The starting design was a 90-residue minibinder set against a STAS/SEC14 domain-containing protein from Hymenobacter, possibly a single domain of it. Both the structures and the binding effects described here were computed, not measured.

Target sequence: MAFSPQHTRLYFENAVGRLLEVAAPFNCAIVQYKPGKRNFEEMQAFLTHTRQLLVSRNWYKILNDQRDMTAFSEQERQWIAEHWLNASPKGTPLHHVAVLLSHDVFARLSMNLIINEARELGLVYRLFEEEASATAWLQQLR

Starting binder sequence: SLSDYREIIEVYEDEDGNLAMRVTYKSEDDDSYIVIEAGKDGITITSNDAELLAEVLERILEIFGNRVKVEVYEDGDNITVILKFLNSGQ

Modelled complex:
Amino acid sequence: MAFSPQHTRLYFENAVGRLLEVAAPFNCAIVQYKPGKRNFEEMQAFLTHTRQLLVSRNWYKILNDQRDMTAFSEQERQWIAEHWLNASPKGTPLHHVAVLLSHDVFARLSMNLIINEARELGLVYRLFEEEASATAWLQQLR
Amino acid sequence: SLSDYREIIEVYEDEDGNLAMRVTYKSEDDDSYIVIEAGKDGITITSNDAELLAEVLERILEIFGNRVKVEVYEDGDNITVILKFLNSGQ
Repeated sequence: MAFSPQHTRLYFENAVGRLLEVAAPFNCAIVQYKPGKRNFEEMQAFLTHTRQLLVSRNWYKILNDQRDMTAFSEQERQWIAEHWLNASPKGTPLHHVAVLLSHDVFARLSMNLIINEARELGLVYRLFEEEASATAWLQQLR
Repeated sequence: SLSDYREIIEVYEDEDGNLAMRVTYKSEDDDSYIVIEAGKDGITITSNDAELLAEVLERILEIFGNRVKVEVYEDGDNITVILKFLNSGQ
């Protein structure tokens, strides 16, 4: 039940990851982290492009594929909390994020804090071990 | 290295609906273990193996940095480290 490659288009890519778009009827951004240590400015660019995609398309569904992701640094975590989580404009759809859990326990721990902060802001984050379950959940959203 | 340990991961919601995680590593060769519990207010690490605890704590501090208050407790062979998250209003 993964999204079809024929309906998936690369929107942006750098050393941090790949940002893919899945057009109608799914209207979903796919965020795929690459392995390895990240450059902070490239991380900011990656997430800024993700926000730009979601805003330009008025989309709210995100498949956040963290399976190969290394743990967030303190600097990355602080930036995400201050600039990513708090950047949701008023009147836009509430983001729904399916997180494909990292294979690295420390990456899972670093994401746990971000998810709790996101939930305090009213954002919807759910955790999944398998891609099929994550995509099924996103496809059930209106 | 934790790759030589049996891993058990439990993800749950606490009484207030916050995401919490408990990760248990147990050695297959001796009685060495470590438990990492992450929740809304902090992280608790419990181990009977001081060298393993120090290694894990170093990795966790790289993630959470200087914005934690660290408390250390001993109970018999077990060492517990509690990392409490510091918010700007605290």

The binder met a helical stretch of the target with its sheet and its helix. From the sheet, Leu19, Met21, Val23, Tyr25 and Ile36 lay along the target between Val105 and Asn116, and Glu13 formed a salt bridge with target Arg119. From the helix, Val56, Arg59, Ile60 and Ile63 gathered around target Phe106, while Phe64 reached target Arg77 and Leu113.

Every substitution below was made in the binder, and the residues it touched belong to the target. Each candidate was built on and compared with the reference, the best design up to that point.

## Candidate 1

Methionine 21, which lay against target Arg108, was changed to tryptophan, arginine 59, on Phe106, to phenylalanine, and isoleucine 82, without a steady contact, to arginine. This binder was predicted to fall far short of the reference. No reliable complex emerged. A crowded interface or a charge disturbing the binder's fold could each have been responsible.

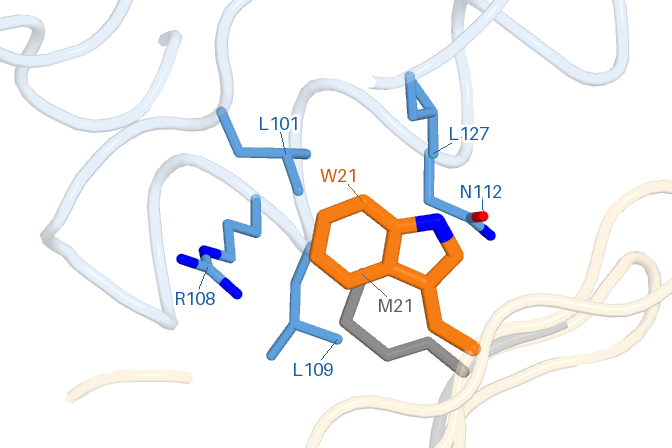
Methionine 21 to tryptophan near target Arg108, Leu109 and Asn112, with the old side chain gray, the new one orange and target residues blue. Here and below, any dashes link polar atoms that lie close in one sampled model; the text goes by what most predictions agree on, which may be fewer bonds.

## Candidate 2

Leucine 19 became phenylalanine, isoleucine 36 methionine and isoleucine 63 alanine. Leu19 had touched target Asn112, Ile115 and Leu127, Ile36 had touched Leu109, and Ile63 had covered Ala71, Phe106 and Ser110. With these changes, binding would probably be severely compromised. Met36 added target Val105, but Phe19 traded Asn112 and Leu127 for Arg119, and Ala63 held only a backbone hydrogen bond to Arg77. Lost nonpolar packing seemed the likely cost.

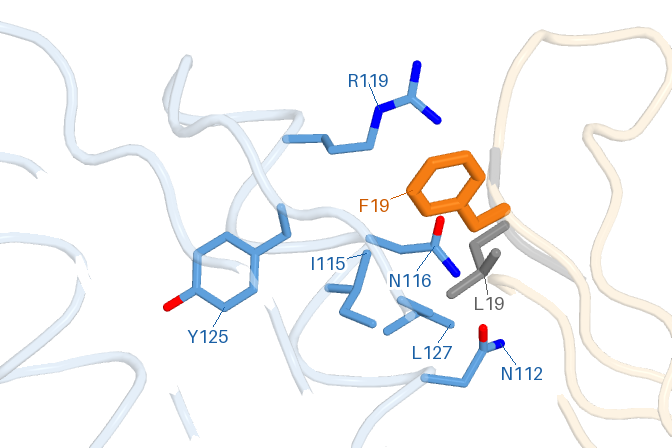
Leucine 19 to phenylalanine among target Asn112, Ile115, Arg119 and Leu127.

## Candidate 3

Lysine 40, which grazed target Asn116 and Glu120, was changed to leucine, and arginine 59, on Phe106, to isoleucine. The pair weakened predicted binding. Ile59 still met Phe106, Leu40 only brushed Asn116, and binder Leu19 lost target Leu127. Removing positive charges near the target's acidic Glu120 and Asp104 may have mattered.

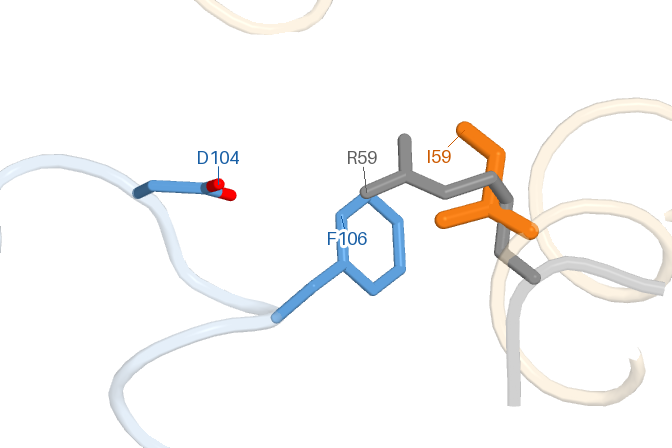
Arginine 59 to isoleucine beside target Asp104 and Phe106.

## Candidate 4

Methionine 21, against target Arg108, became leucine, and isoleucine 36, against Leu109, became valine. So modified, the design was probably a weaker binder than the reference. Both contacts survived, and Leu21 also reached Leu109, so the contacts did not explain the decline. The shorter side chains may have fitted less snugly.

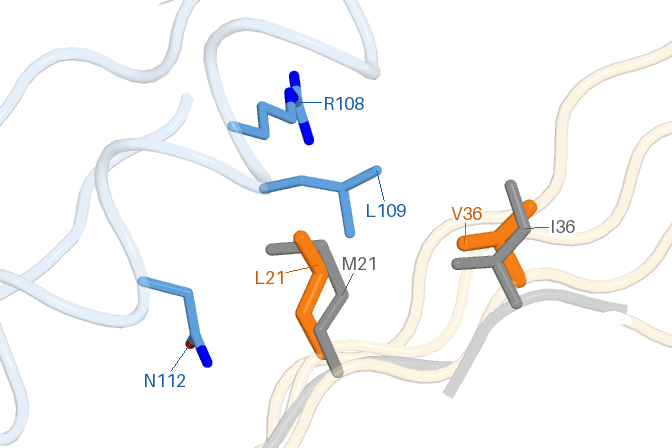
Methionine 21 to leucine and isoleucine 36 to valine, facing target Arg108, Leu109 and Asn112.

## Candidate 5

Isoleucine 63, which covered target Ala71, Phe106 and Ser110, was changed to lysine, and phenylalanine 64, against Arg77 and Leu113, to methionine. Predicted affinity worsened sharply. The binder could not be placed with confidence. A lysine on a largely nonpolar patch near target Arg77 was a plausible cause, as was the loss of the neighboring aromatic ring.

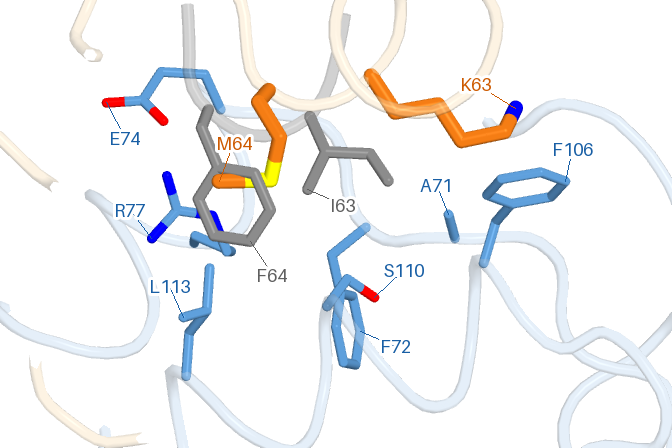
Isoleucine 63 to lysine and phenylalanine 64 to methionine, near target Ala71, Arg77, Phe106 and Leu113.

## Candidate 6

Tyrosine 12 became tryptophan and leucine 53 histidine. Neither had touched the target consistently. The resulting binder was predicted to outbind the reference, and it became the new reference. The new side chains also stayed off the target, and binder Tyr25 lost target Val105. Contacts thus left the gain unexplained, although an effect through the binder's own fold was possible.

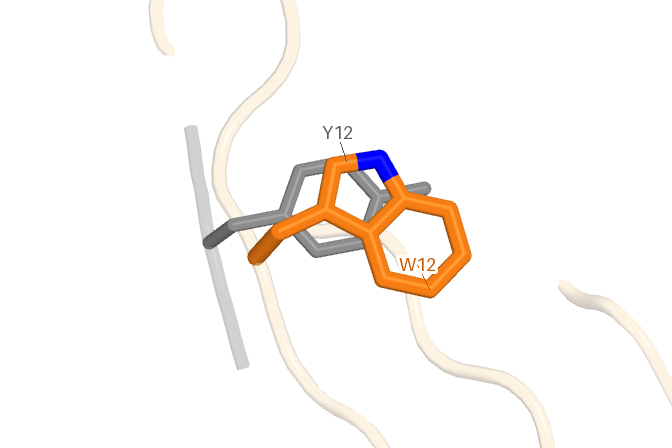
Tyrosine 12 to tryptophan, with no target residue near enough to be drawn.

## Candidate 7

Isoleucine 9, which skimmed target Val105, was changed to arginine, and glutamate 13, salt-bridged to Arg119, to phenylalanine. Were both made, binding would probably suffer greatly. Arg9 pressed against target Arg108, bringing like charges together, and Phe13 rested on Arg119 with no charge to pair with it. Both changes appeared to work against this positively charged part of the target.

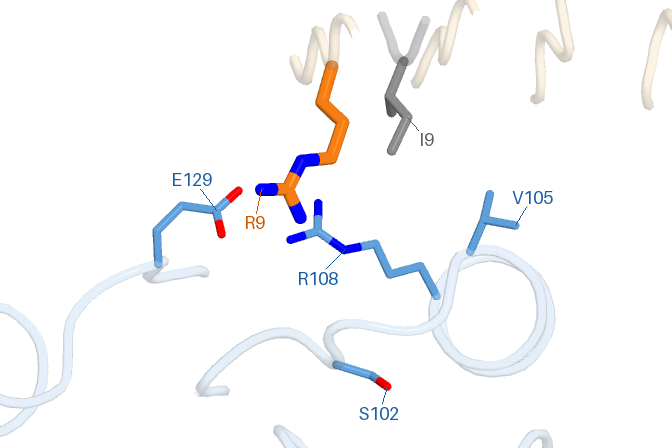
Isoleucine 9 to arginine near target Val105, Arg108 and Glu129.

## Candidate 8

Glutamate 7, in marginal contact with target Val105, became aspartate, and isoleucine 60, against Phe106, became alanine. These substitutions made computed binding much weaker. Asp7 had no steady partner, Ala60 scarcely reached Phe106, and binder Leu2 lost that ring too. Thinner hydrophobic cover over Phe106 was the likeliest reason.

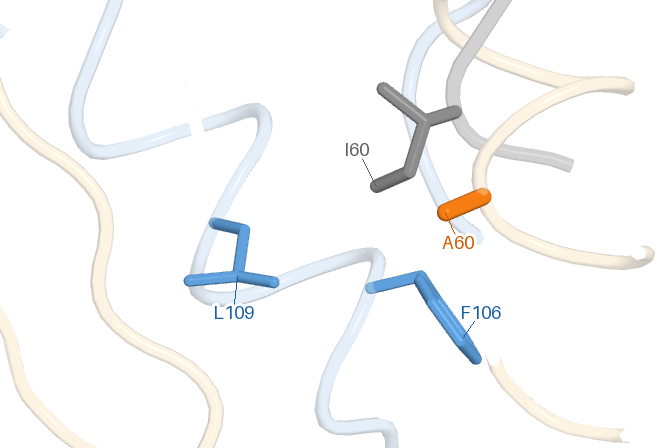
Isoleucine 60 to alanine beside target Phe106 and Leu109.

## Candidate 9

Leucine 19 was changed to asparagine, phenylalanine 64 to tryptophan and asparagine 66 to lysine. Leu19 had touched target Asn112, Ile115 and Leu127, Phe64 had rested on Leu113, and Asn66 had grazed Glu74. This was probably a far weaker binder than the reference. Asn19 kept Ile115 and the backbone hydrogen bond to Asn116 but lost the rest, and Lys66 found no partner. Trp64 spread across target Arg77, Leu109, Ser110 and Leu113, while binder Ile63 lost its backbone hydrogen bonds. Poorer packing at position 19 or crowding at 64 could have been to blame.

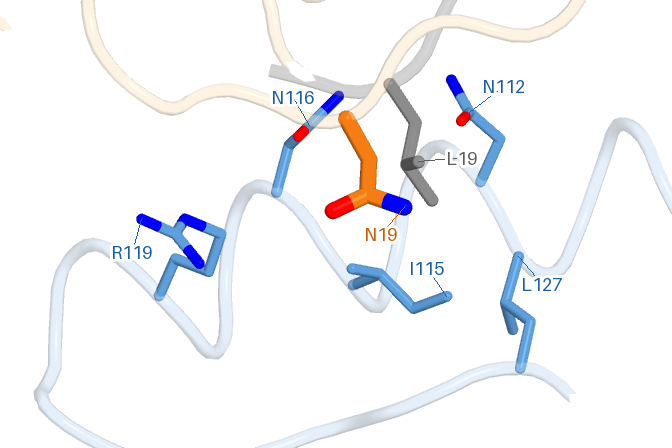
Leucine 19 to asparagine among target Asn112, Ile115, Asn116 and Leu127.

## Candidate 10

Methionine 21, then touching target Arg108 and Leu109, became tryptophan, and glycine 89, without a steady contact, became serine. Modelled affinity dropped steeply. Ser89 stayed clear, whereas Trp21 added Val105 and hydrogen-bonded to Asn112. Binder Leu19 lost target Asn112, however, and binder Ile63 lost its backbone bond to target Glu74. Together with candidate 1, this suggested that the large ring displaced its neighbors.

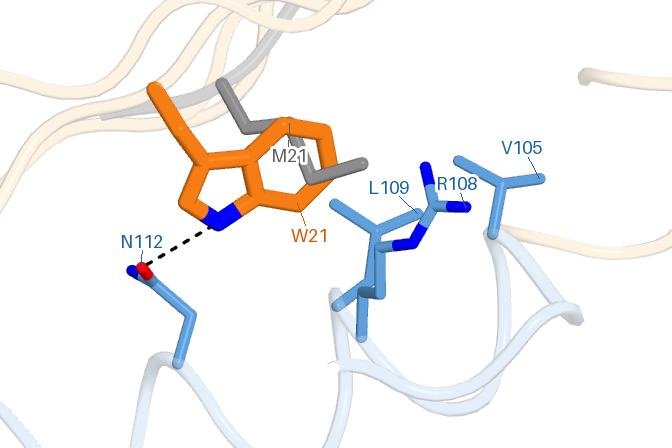
Methionine 21 to tryptophan against target Val105, Arg108, Leu109 and Asn112.

## Candidate 11

Glutamate 62, whose backbone bonded to that of target Glu74, was changed to asparagine, and isoleucine 63, over Ala71, Phe106 and Ser110, to glutamate. This binder was predicted to underperform the reference by a wide margin. Asn62 made no steady contact, and Glu63 kept only Ala71 and a backbone bond to Arg77. With lysine also having fared badly there, position 63 seemed ill suited to either charge.

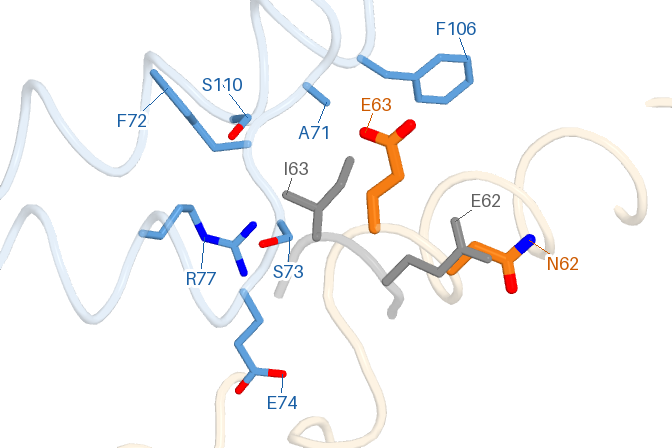
Isoleucine 63 to glutamate and glutamate 62 to asparagine, near target Ala71, Glu74, Arg77 and Phe106.

## Candidate 12

Isoleucine 9, which skimmed target Val105, became leucine, isoleucine 63, over Ala71, Phe106 and Ser110, became valine, and phenylalanine 85, on Leu113, became tyrosine. With all three, binding would probably be greatly improved, and they were carried forward. Leu9 met target Glu129, Tyr85 stayed on Leu113, and binder Glu7 gained a salt bridge with target Arg108. Val63 retained the same contacts as Glu63 had, so the Phe106 and Ser110 contacts at this position were evidently dispensable. A small branched, nonpolar side chain may have let the binder settle better, but no single substitution could be credited.

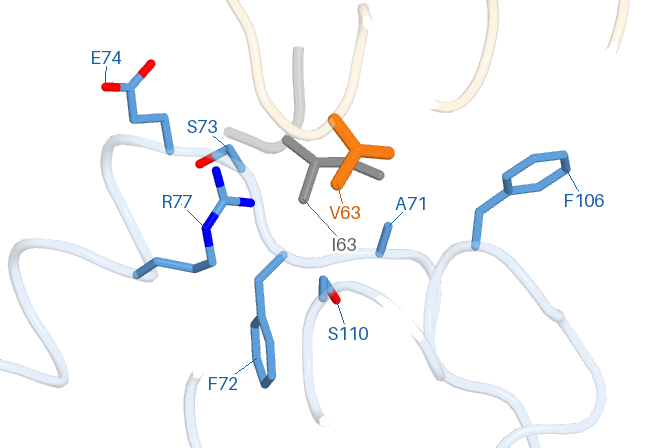
Isoleucine 63 to valine near target Ala71, Glu74, Arg77 and Phe106.

## Candidate 13

Tyrosine 25, on target Val105, was changed to methionine, arginine 67, salt-bridged to Glu74, to histidine, and tyrosine 85, on Leu113, to tryptophan. The set was predicted to weaken binding greatly. Each kept its partner, but His67 offered a hydrogen bond in place of the salt bridge, and binder Leu9 and Ile43 lost target Glu129 and Leu109, respectively. Losing the charge pair plausibly contributed.

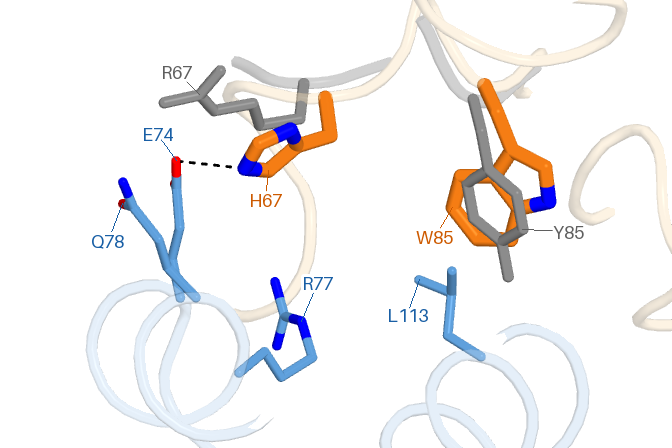
Arginine 67 to histidine and tyrosine 85 to tryptophan, near target Glu74, Arg77, Gln78 and Leu113.

## Candidate 14

Glycine 17, whose backbone bonded to target Arg119, became valine, methionine 21, against Arg108 and Asn112, became glutamate, and phenylalanine 64, against Arg77 and Leu109, became tyrosine. Carrying these, the design was probably a much weaker binder. It had no dependable placement on the target. Valine may have strained the backbone, or the new carboxylate and hydroxyl may have been costly to bury.

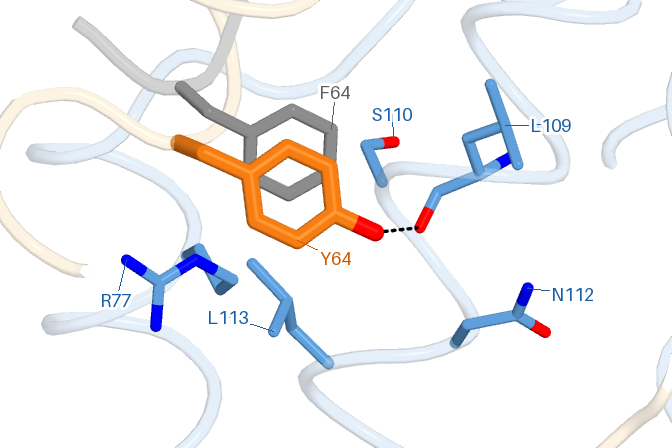
Phenylalanine 64 to tyrosine among target Arg77, Leu109, Ser110 and Leu113.

## Candidate 15

Arginine 59, on target Phe106, was changed to phenylalanine, and asparagine 87, without a steady contact, to serine. Computed affinity worsened. Phe59 still lay on Phe106 and Ser87 remained off the target, so contacts gave no explanation. As in candidate 3, arginine may have been better because it could pack against the ring while offering a charge near target Asp104.

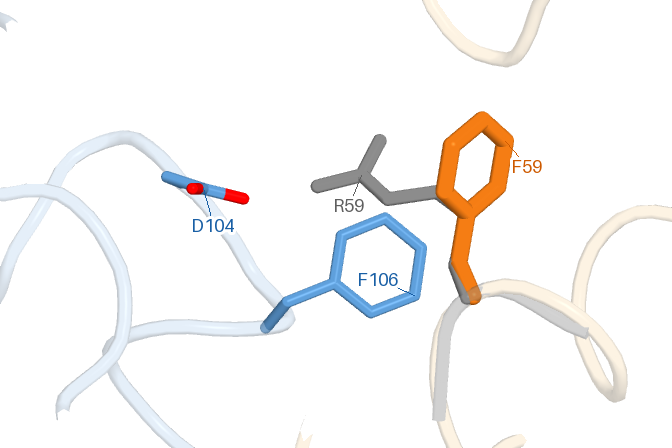
Arginine 59 to phenylalanine beside target Asp104 and Phe106.

## Candidate 16

Tyrosine 25, on target Val105, became tryptophan, and isoleucine 60, against Phe106 and Leu109, became phenylalanine. This binder was predicted to trail the reference badly. Both larger residues kept their partners, but binder Leu9, Gly17 and Ile43 lost target Glu129, Arg119 and Leu109, respectively. The extra bulk may have shifted the sheet on the target.

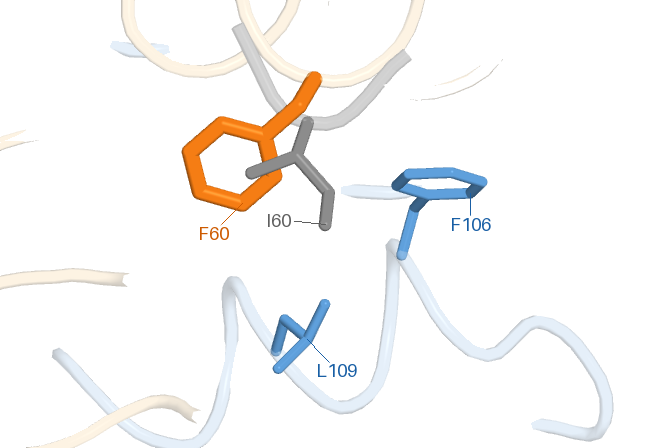
Isoleucine 60 to phenylalanine against target Phe106 and Leu109.

## Candidate 17

Glutamate 13, salt-bridged to target Arg119, was changed to aspartate, and glycine 65, without a steady contact, to glutamate. With this pair, binding would probably be improved, and both were kept. Asp13 preserved the salt bridge, Glu65 lay against target Glu74, and binder Arg67 gained packing on target Leu113 and a salt bridge with Glu117. A better-seated loop may have helped, although the two substitutions were not tested apart.

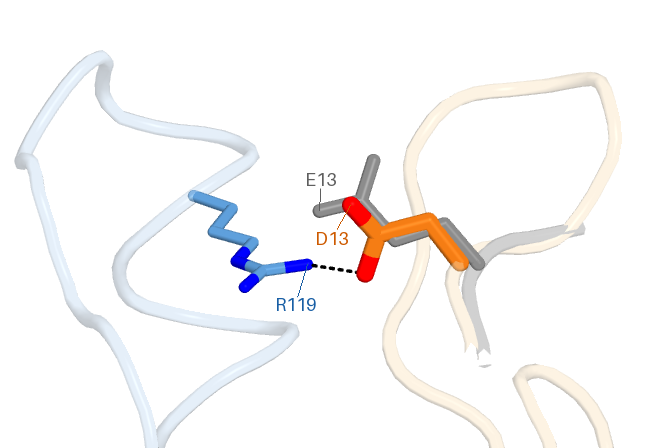
Glutamate 13 to aspartate beside target Arg119.

## The resulting design

Candidate 17 was the best overall, with a confidently modelled interface and far stronger predicted binding than the starting design. It combined the substitutions of candidates 6, 12 and 17.

Final binder sequence: SLSDYREILEVWDDEDGNLAMRVTYKSEDDDSYIVIEAGKDGITITSNDAELHAEVLERILEVFENRVKVEVYEDGDNITVILKYLNSGQ

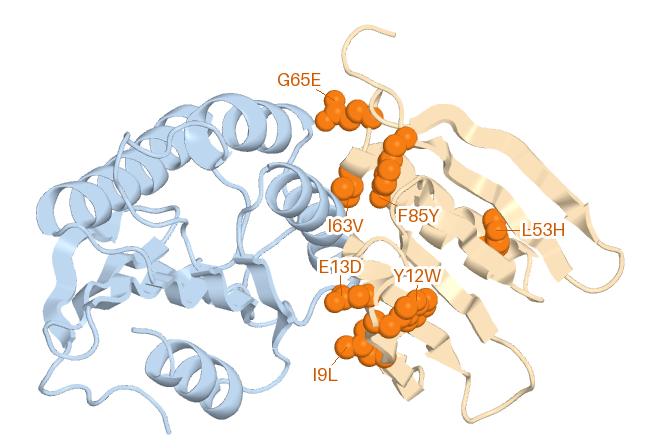
The whole final complex, with the target pale blue, the binder pale orange and side chains that differ from the start as orange spheres.

Since substitutions always came in groups, preferences at single positions remained inferences. The predictions favored a hydrophobic center of moderately sized side chains. On the binder's sheet, this meant Leu19 against target Asn112, Ile115 and Leu127, flexible Met21 along Arg108, Val23 and Tyr25 on Val105, and Ile36 on Leu109. On its helix, it meant Arg59 and Ile60 over target Phe106, Val63 against Ala71, and Phe64 across Arg77, Leu109, Ser110 and Leu113, with binder Tyr85 also covering Leu113.

Around that center they favored complementary charges: acidic binder residues at 7 and 13 for target Arg108 and Arg119, and basic ones at 40 and 67 for target Glu120 and Glu117. They disfavored designs with a charge at binder position 21 or 63, arginine at 9, alanine at 60 or 63, a hydrophobic replacement for Arg59, or a larger ring at 19, 21, 25, 60 or 64, even when that ring touched more of the target.